Mutational analysis of a minibinder against KmtR

The binder covered a largely helical surface of KmtR, an HTH-type transcriptional regulator from Thiomonas sp. This surface combined hydrophobic and charged side chains from the N-terminal region with a short stretch near the C-terminus. All structures and effects on binding came from computational prediction and were not measured.

Target sequence: MVAEETIELLRAMANRRRLILLSLLLDGEHNVSALQALSGHTQACVSQHLAVMRKARLVAAQRRGHSVVYRLQPQVAGAVRELLGACLAPT

Starting binder sequence: MLTEKRLDRQIRRVQRNLKKFKKLKRKKIKEARRAFEAGNYEAYRKNLKQVEKIGEIIEILKEILGYLKEIREELRAA

Computed backbone of the complex, before any changes:
Amino acid sequence: MVAEETIELLRAMANRRRLILLSLLLDGEHNVSALQALSGHTQACVSQHLAVMRKARLVAAQRRGHSVVYRLQPQVAGAVRELLGACLAPT
Amino acid sequence: MLTEKRLDRQIRRVQRNLKKFKKLKRKKIKEARRAFEAGNYEAYRKNLKQVEKIGEIIEILKEILGYLKEIREELRAA
């Protein structure tokens, strides 16, 4: 069965900048400064796309001392690692 | 770290999923037709809604594939 949440997840992934950020988050947790440095995007751009992905439940923010780190949401991390298709239910 | 090898793997995986969803779409169209012929109009409508959702997924995966290919071309040019 194709679920509406699968479509919403894919919509949130369907952006060039977000795909780069997701690929970086596959390697581990990163704060905004690290994502900015690794992606080459501005802090505003990184923060904007992180907010989109958090609302779509692709990523989670976690407090680590005085900074905030981002990671893939545990319930979707396997699916994102399989690159978009592995998260989809079998027919 | 984003590498050409990793992008190639991601592209192949999206292409495989595109093929899977295109096949599933055809299967659901056949199921809708059979349900209609059998007078099961609830199953008919359910399968048609699935065909519509699968079509939407196919279009989104095409967009993602396009972006991944663009990113790979940028890595190749660098």
């Amino acid at each position: 069965m194709v679920a509406e949440e699968t479509i919403e997840l894919l919509r949130a992934m369907a952006n060039r900048r977000r795909l780069i950020l997701l690929s970086l988050l596959l390697d581990g947790e990163h704060n905004v400064s690290a994502l900015q440095a690794l992606s080459g995007h501005t802090q505003a751009c990184v923060s904007q796309h992180l907010a989109v992905m958090r609302k779509a439940r692709l990523v989670a923010a976690q407090r680590r001392g005085h900074s905030v780190v981002y990671r893939l949401q545990p319930q979707v991390a396997g699916a994102v690692r399989e690159l978009l298709g592995a998260c989809l239910a079998p027919t | 770290m984003l590498t050409e090898k990793r992008l190639d793997r991601q592209i192949r995986r999206v292409q495989r999923n595109l093929k899977k969803f295109k096949k599933l779409k055809r299967k659901k169209i056949k199921e809708a037709r059979r349900a209609f012929e059998a007078g099961n109009y609830e199953a008919y409508r359910k399968n048609l809604k699935q065909v519509e959702k699968i079509g939407e997924i196919i279009e989104i995966l095409k967009e993602i594939l396009g972006y991944l290919k663009e990113i790979r071309e940028e890595l190749r040019a660098a």

The 78-residue binder had two helices. Helix 1 met target S23, D27, E82 and L83, while helix 2 ran from target V2 to I20. Each step applied mutations to the baseline, the best design up to that point. Target residues are labelled as such below, and all others belong to the binder.

In step 1, the R9N, E56W, I71Y variant's predicted affinity decreased sharply. W56 still lay against target I7 but could not replace the glutamate's salt bridge to target R11, a plausible cost. Y71 kept target I20 and lost target R16, and position 9 made no lasting contact in either form.

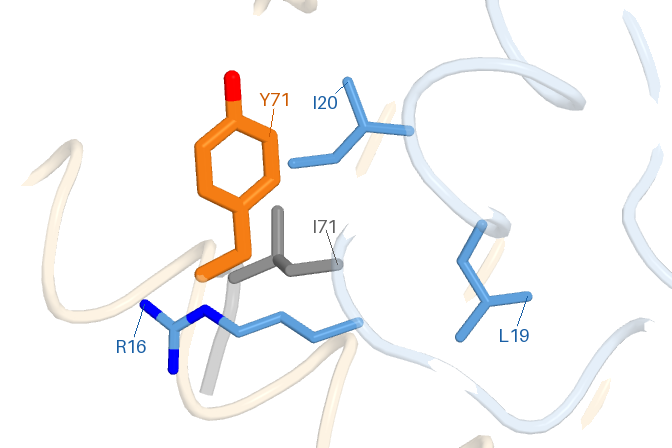
I71Y near target R16, L19 and I20, with the old side chain gray, the new one orange and target residues blue. In every panel, a dashed line is a polar contact in that particular model; the text goes by what most predictions agree on, which may be fewer bonds.

Carrying R13K, I57Q and I71A in step 2, the binder was predicted to be severely impaired, with no reliable placement on the target. R13 had hydrogen-bonded to the target E82 backbone, I57 had covered target V2, I7 and L10, and I71 had met target R16 and I20. A polar glutamine may have suited the hydrophobic patch poorly, but the mutations could not be separated.

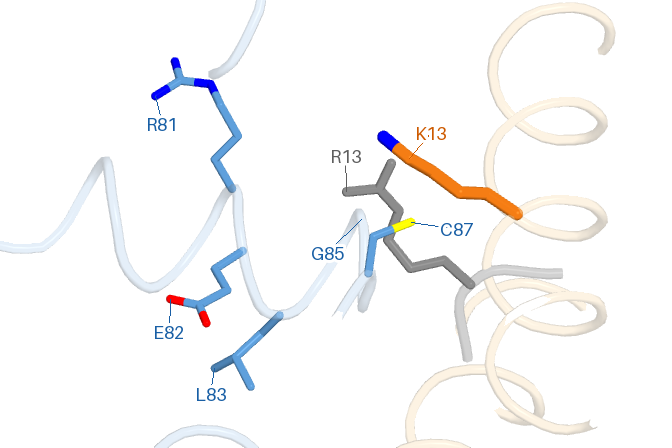
R13K near target E82, L83 and G85.

In step 3, the I71V, E74Y variant was expected to bind much more weakly than the baseline. V71 reached only target I20, and Y74 gave up the salt bridge to target R16. Both positions thus released that arginine, and losing its acidic partner may have been especially costly.

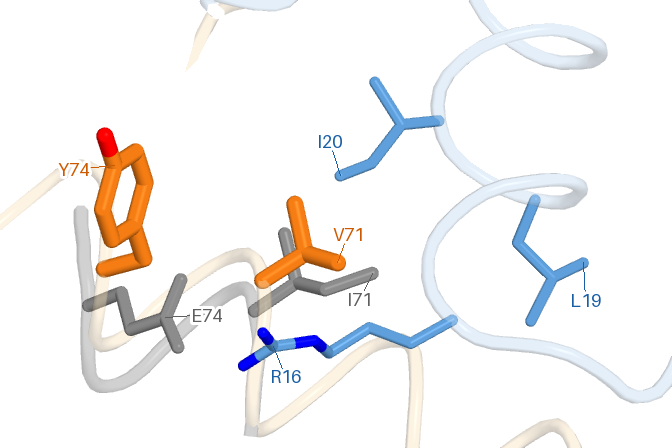
I71V and E74Y near target R16, L19 and I20.

The modelled effect of M1F, R6Y and Q50M in step 4 was to weaken binding. F1 traded a backbone hydrogen bond with target D27 for packing on target L38, and Y6 lost the arginine's bonds to target S23 and D27. M50 lay against target M1 and V2 but lacked the glutamine's hydrogen bond to the target V2 backbone. A new salt bridge from K53 to target E4 apparently did not compensate.

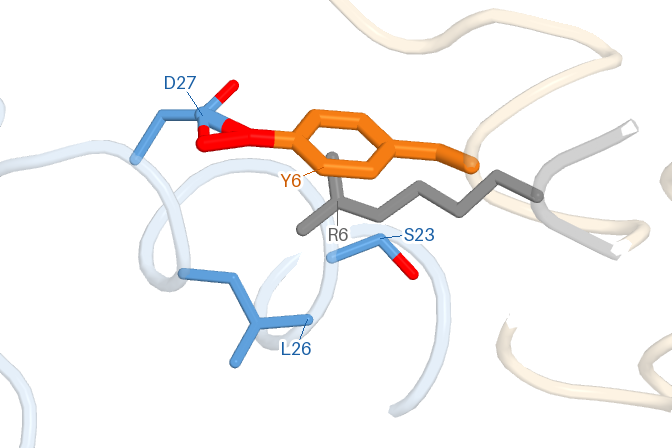
R6Y near target S23, L26 and D27.

In step 5, R6K, Q10M and K53L probably left the binder holding the target more tightly. K6 preserved the hydrogen bond to the target S23 backbone and the salt bridge to target D27. M10 packed on target S23 and L84, where glutamine had made only glancing contacts, and L53 lay against target V2, E4 and I7. N17 also gained hydrogen bonds to the backbone of target E82 and L83. Added hydrophobic packing with the polar bonds intact was a likely explanation, and this variant became the baseline.

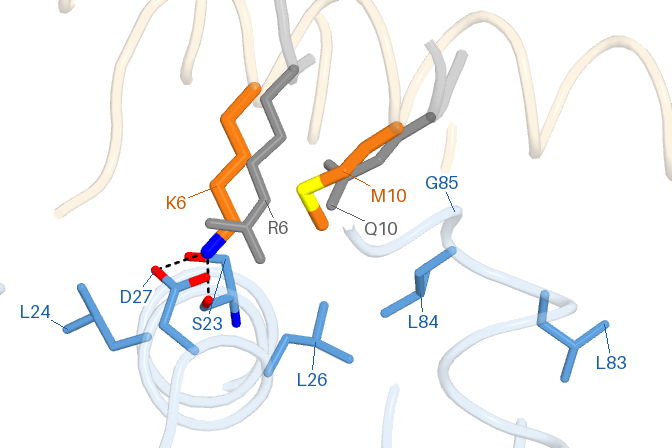
R6K and Q10M near target S23, D27 and L84.

In step 6, the L2A, I64L, E70N variant's computed affinity fell steeply, and no dependable complex emerged. L2 and E70 had only grazed the target in this baseline, whereas I64 had packed on target A14 and L19. Leucine's different branching might have fitted poorly there, although the cause remained unresolved.

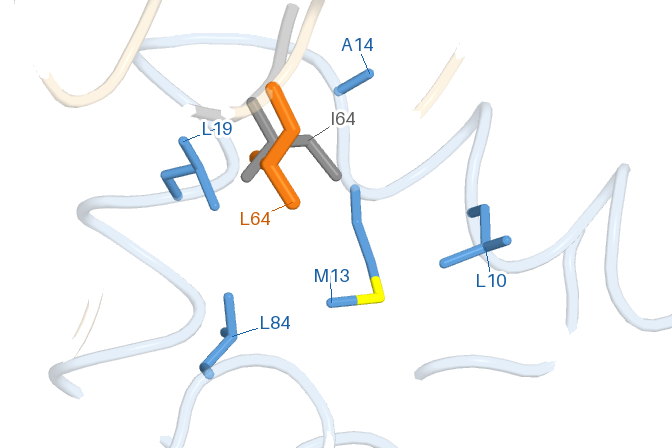
I64L near target M13, A14 and L19.

With L2N and E63I in step 7, the binder was impaired in predicted binding. N2 lost the leucine's light contact with target I20, S23 and L24, while position 63 brushed target A14 before and after. Such small contact changes did not readily explain the result.

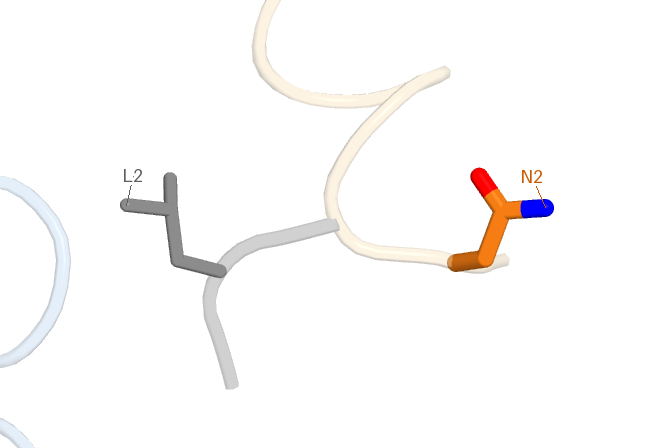
L2N with the old binder laid onto the new pose, where no target residue is close enough to be drawn.

In step 8, the V14M, K49H, L53F variant was expected to bind about as well as the baseline. M14 packed on target L83, F53 shifted toward target A3 and T6, and E63 gained a salt bridge to target R11. However, H49 lost the salt bridge to target E4, and Q50 released target M1 and V2. Gains and losses may have cancelled, and the baseline was retained.

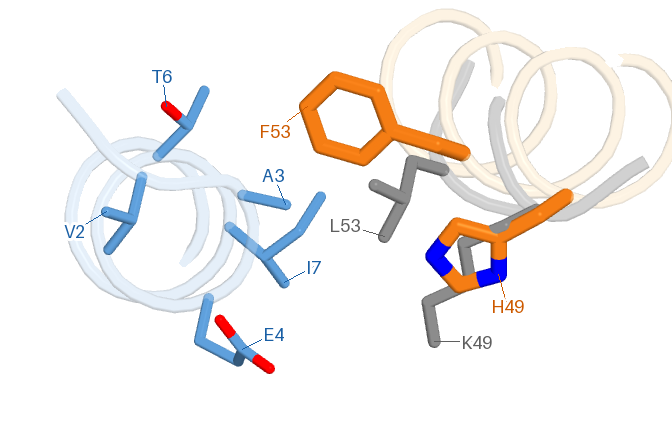
L53F and K49H near target A3, E4, T6 and I7.

The predicted effect of N17F, K49R and I57A in step 9 was to strengthen binding. F17 replaced the asparagine's hydrogen bonds with aromatic packing on target E82 and L83, and R49 kept the salt bridge to target E4. A57 only skimmed target I7 and L10, so the isoleucine's bulk was evidently dispensable in this combination. The ring may have supplied the gain, though it was not tested alone. All three mutations were carried forward.

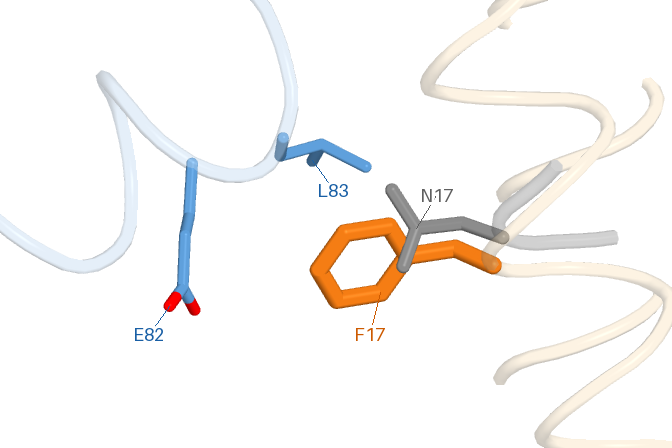
N17F near target E82 and L83.

In step 10, I60Q, E63I and I64M probably left binding about as tight as before. Q60 covered target L10 and R11 as isoleucine had, I63 packed on target A14, and M64 added target L83 to its contacts with target M13, A14 and L19. The baseline stayed. Tolerance of E63I here suggested that L2N had been the liability in step 7.

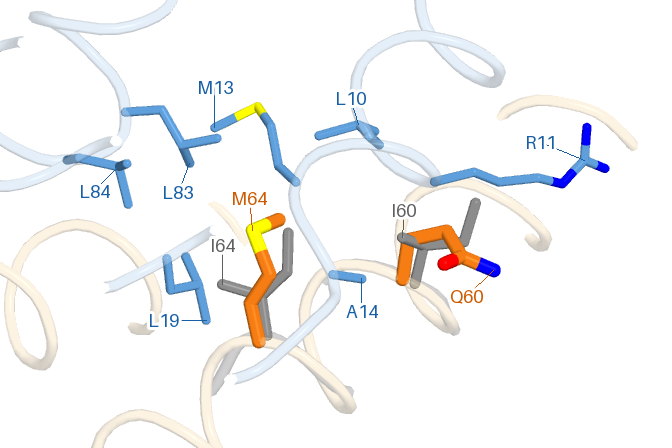
I64M and I60Q near target L10, R11, M13, A14 and L19.

In step 11, the I64M, E74D variant's predicted affinity was essentially maintained. M64 again reached target L83, and the shorter D74 still paired with target R16, suggesting that charge mattered more than length there. Neither mutation was adopted at this step.

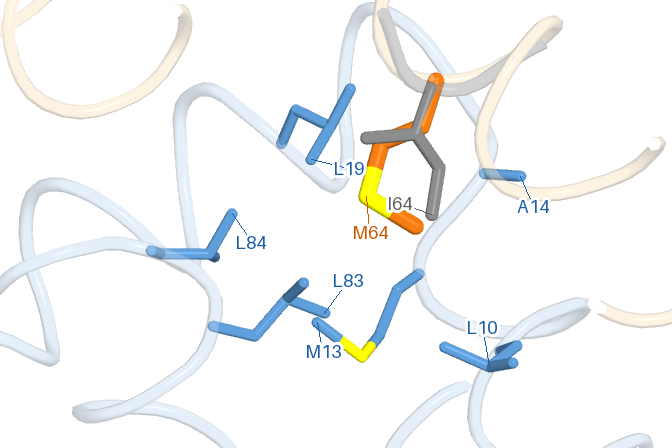
I64M near target M13, A14, L19 and L83.

Carrying R13G and I64M in step 12, the binder was improved in modelled binding and became the baseline. G13 gave up the hydrogen bond to target E82 and only lightly touched target L83 and G85, but neighbouring V14 formed a backbone-to-backbone hydrogen bond with target L83. M64 kept the isoleucine's partners. Because I64M had featured in two neutral variants, R13G was the likelier contributor, perhaps by letting the backbones approach.

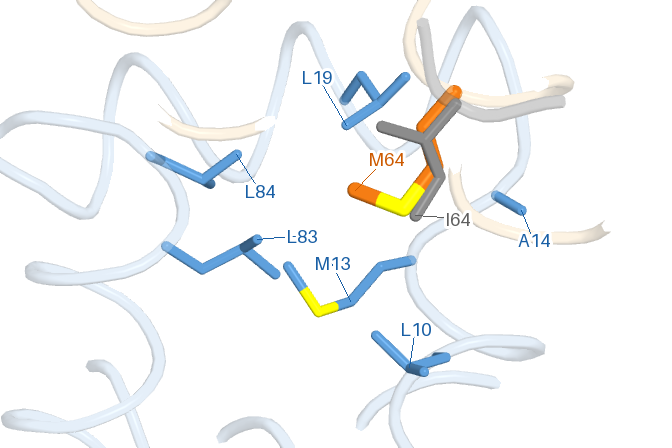
I64M near target M13, A14 and L19.

In step 13, the Q50F, M64R, Y67W variant was expected to bind far more weakly, and it could not be placed with confidence. Q50 had bonded to the target V2 backbone, M64 had covered target M13, A14 and L19, and Y67 had lain along target A14, N15, R16 and L19. Burying a charge at position 64 was one plausible cause, alongside the lost hydrogen bond and a bulkier ring.

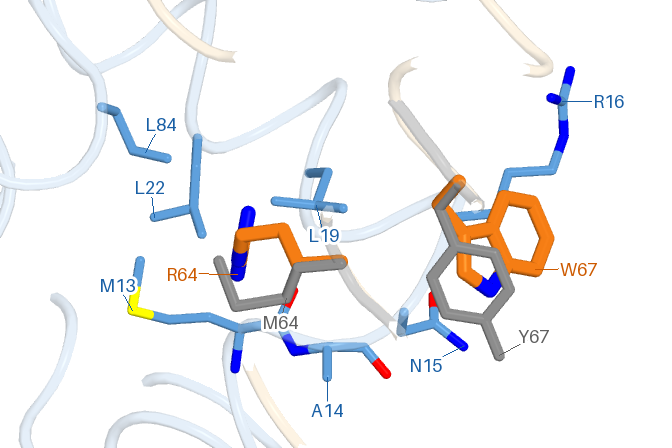
M64R and Y67W near target M13, A14, R16 and L19, with the variant laid onto the earlier design's pose.

The computed effect of Q50M and Y67R in step 14 was to weaken binding. M50 touched target V2 without the hydrogen bond, as in step 4. R67 made only marginal contact with target R16 and L19, possibly because it placed a positive charge beside another.

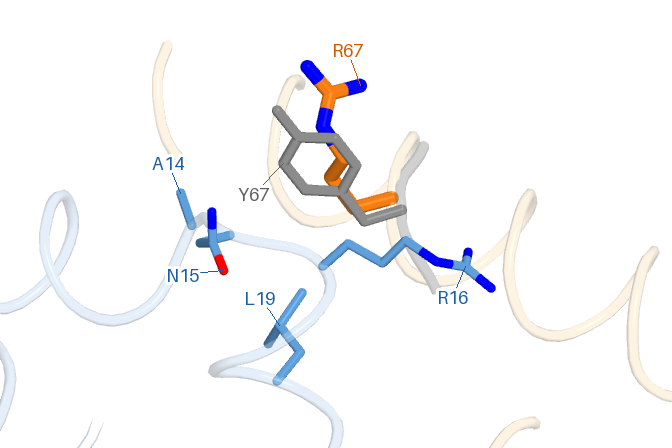
Y67R near target A14, N15, R16 and L19.

In step 15, E4P and Y67N probably left the binder attached about as tightly as the baseline. Position 4 stayed clear of the target. N67 lost much of the tyrosine's packing but kept target R16 and hydrogen-bonded to the target A14 backbone, which may have compensated. The ring therefore appeared replaceable, although the baseline was unchanged.

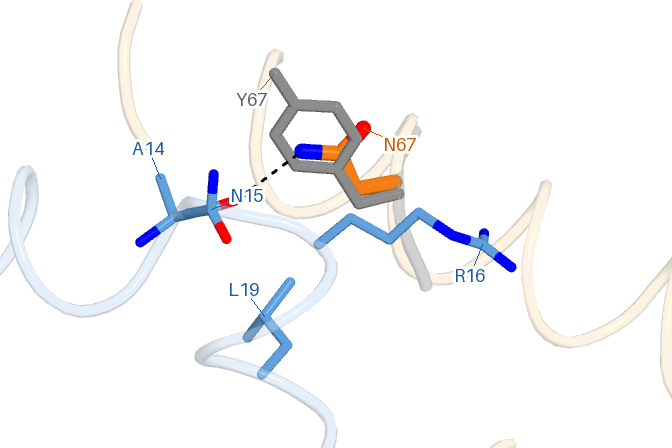
Y67N near target A14, N15, R16 and L19.

In step 16, the K46L, R49Y, I71R variant's predicted affinity held roughly steady, and it was not adopted. Position 46 made no stable contact, and Y49 replaced the salt bridge to target E4 with a hydrogen bond and packing. R71 lost target R16 and scarcely reached target I20. This suggested that the declines in steps 1 to 3 owed more to the accompanying mutations than to lost packing at position 71.

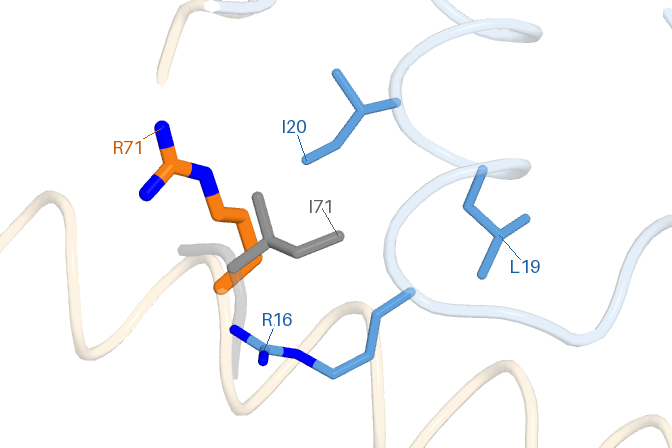
I71R near target R16, L19 and I20.

With L2I and K19R in step 17, the binder was about unchanged in modelled binding, and the baseline stood. I2 packed on target S23, which leucine had only brushed, and position 19 remained out of contact. Set against the alanine and asparagine variants, this hinted at a preference for a sizeable aliphatic residue at position 2.

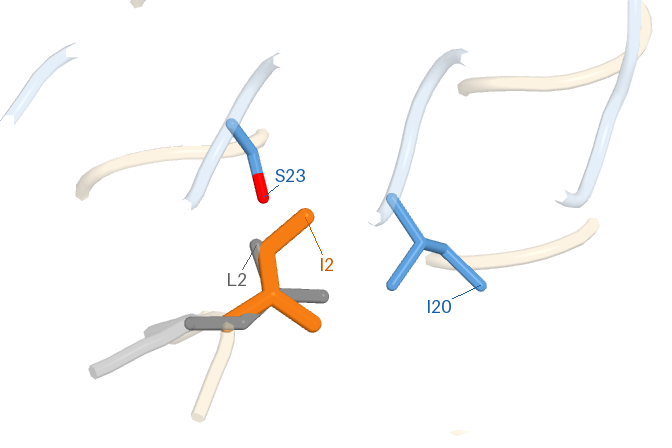
L2I near target I20 and S23.

In step 18, the L24W, A57W, Y67R variant was expected to bind far more weakly than the baseline, and no credible complex was obtained. L24 had been just within reach of target V2, and A57 of target I7 and L10, so tryptophans may have crowded that surface. Y67R again removed the ring that had lain along target A14 to R16.

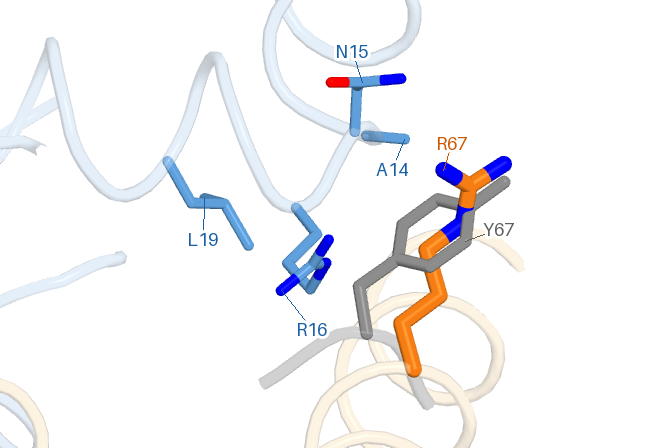
Y67R near target A14, N15, R16 and L19.

The best design came from step 12 and carried R6K, Q10M, R13G, N17F, K49R, I57A and I64M. Its interface was modelled with confidence, and its predicted binding was far better than that of the starting design.

Final binder sequence: MLTEKKLDRMIRGVQRFLKKFKKLKRKKIKEARRAFEAGNYEAYRKNLRQVELIGEAIEILKEMLGYLKEIREELRAA

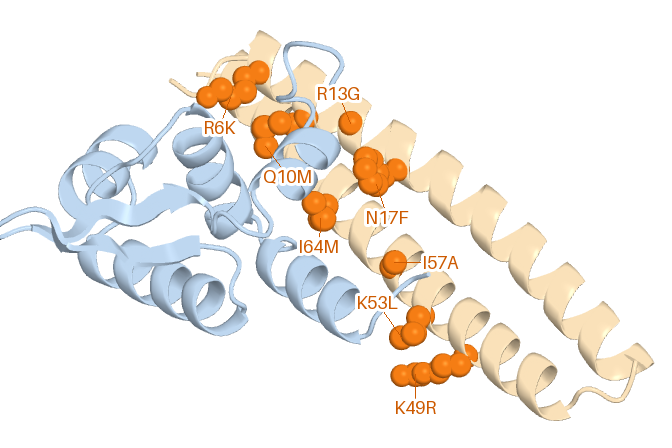
The final complex, with the target pale blue, the binder pale orange and side chains that differ from the start as orange spheres.

Although most mutations were assessed in combination, the predictions favored a hydrophobic centre with polar anchors around it. On helix 1, they favored a basic residue at position 6 for target S23 and D27, with M10 and F17 covering target L83 and L84. Glycine at position 13 accompanied a backbone bond from V14 to target L83. On helix 2, they favored Q50 for the target V2 backbone, L53 against target V2, a small residue at 57, and methionine at 64 over target M13, A14 and L19. Acids at 56 and 74 paired with target R11 and R16.

Positions 49, 60 and 71 tolerated varied side chains, and position 67 accepted tyrosine or asparagine. The predictions argued against removing the polar anchors at 6, 50, 56 and 74, placing arginine at 64 or 67, putting glutamine or tryptophan at 57, and making position 2 small or polar.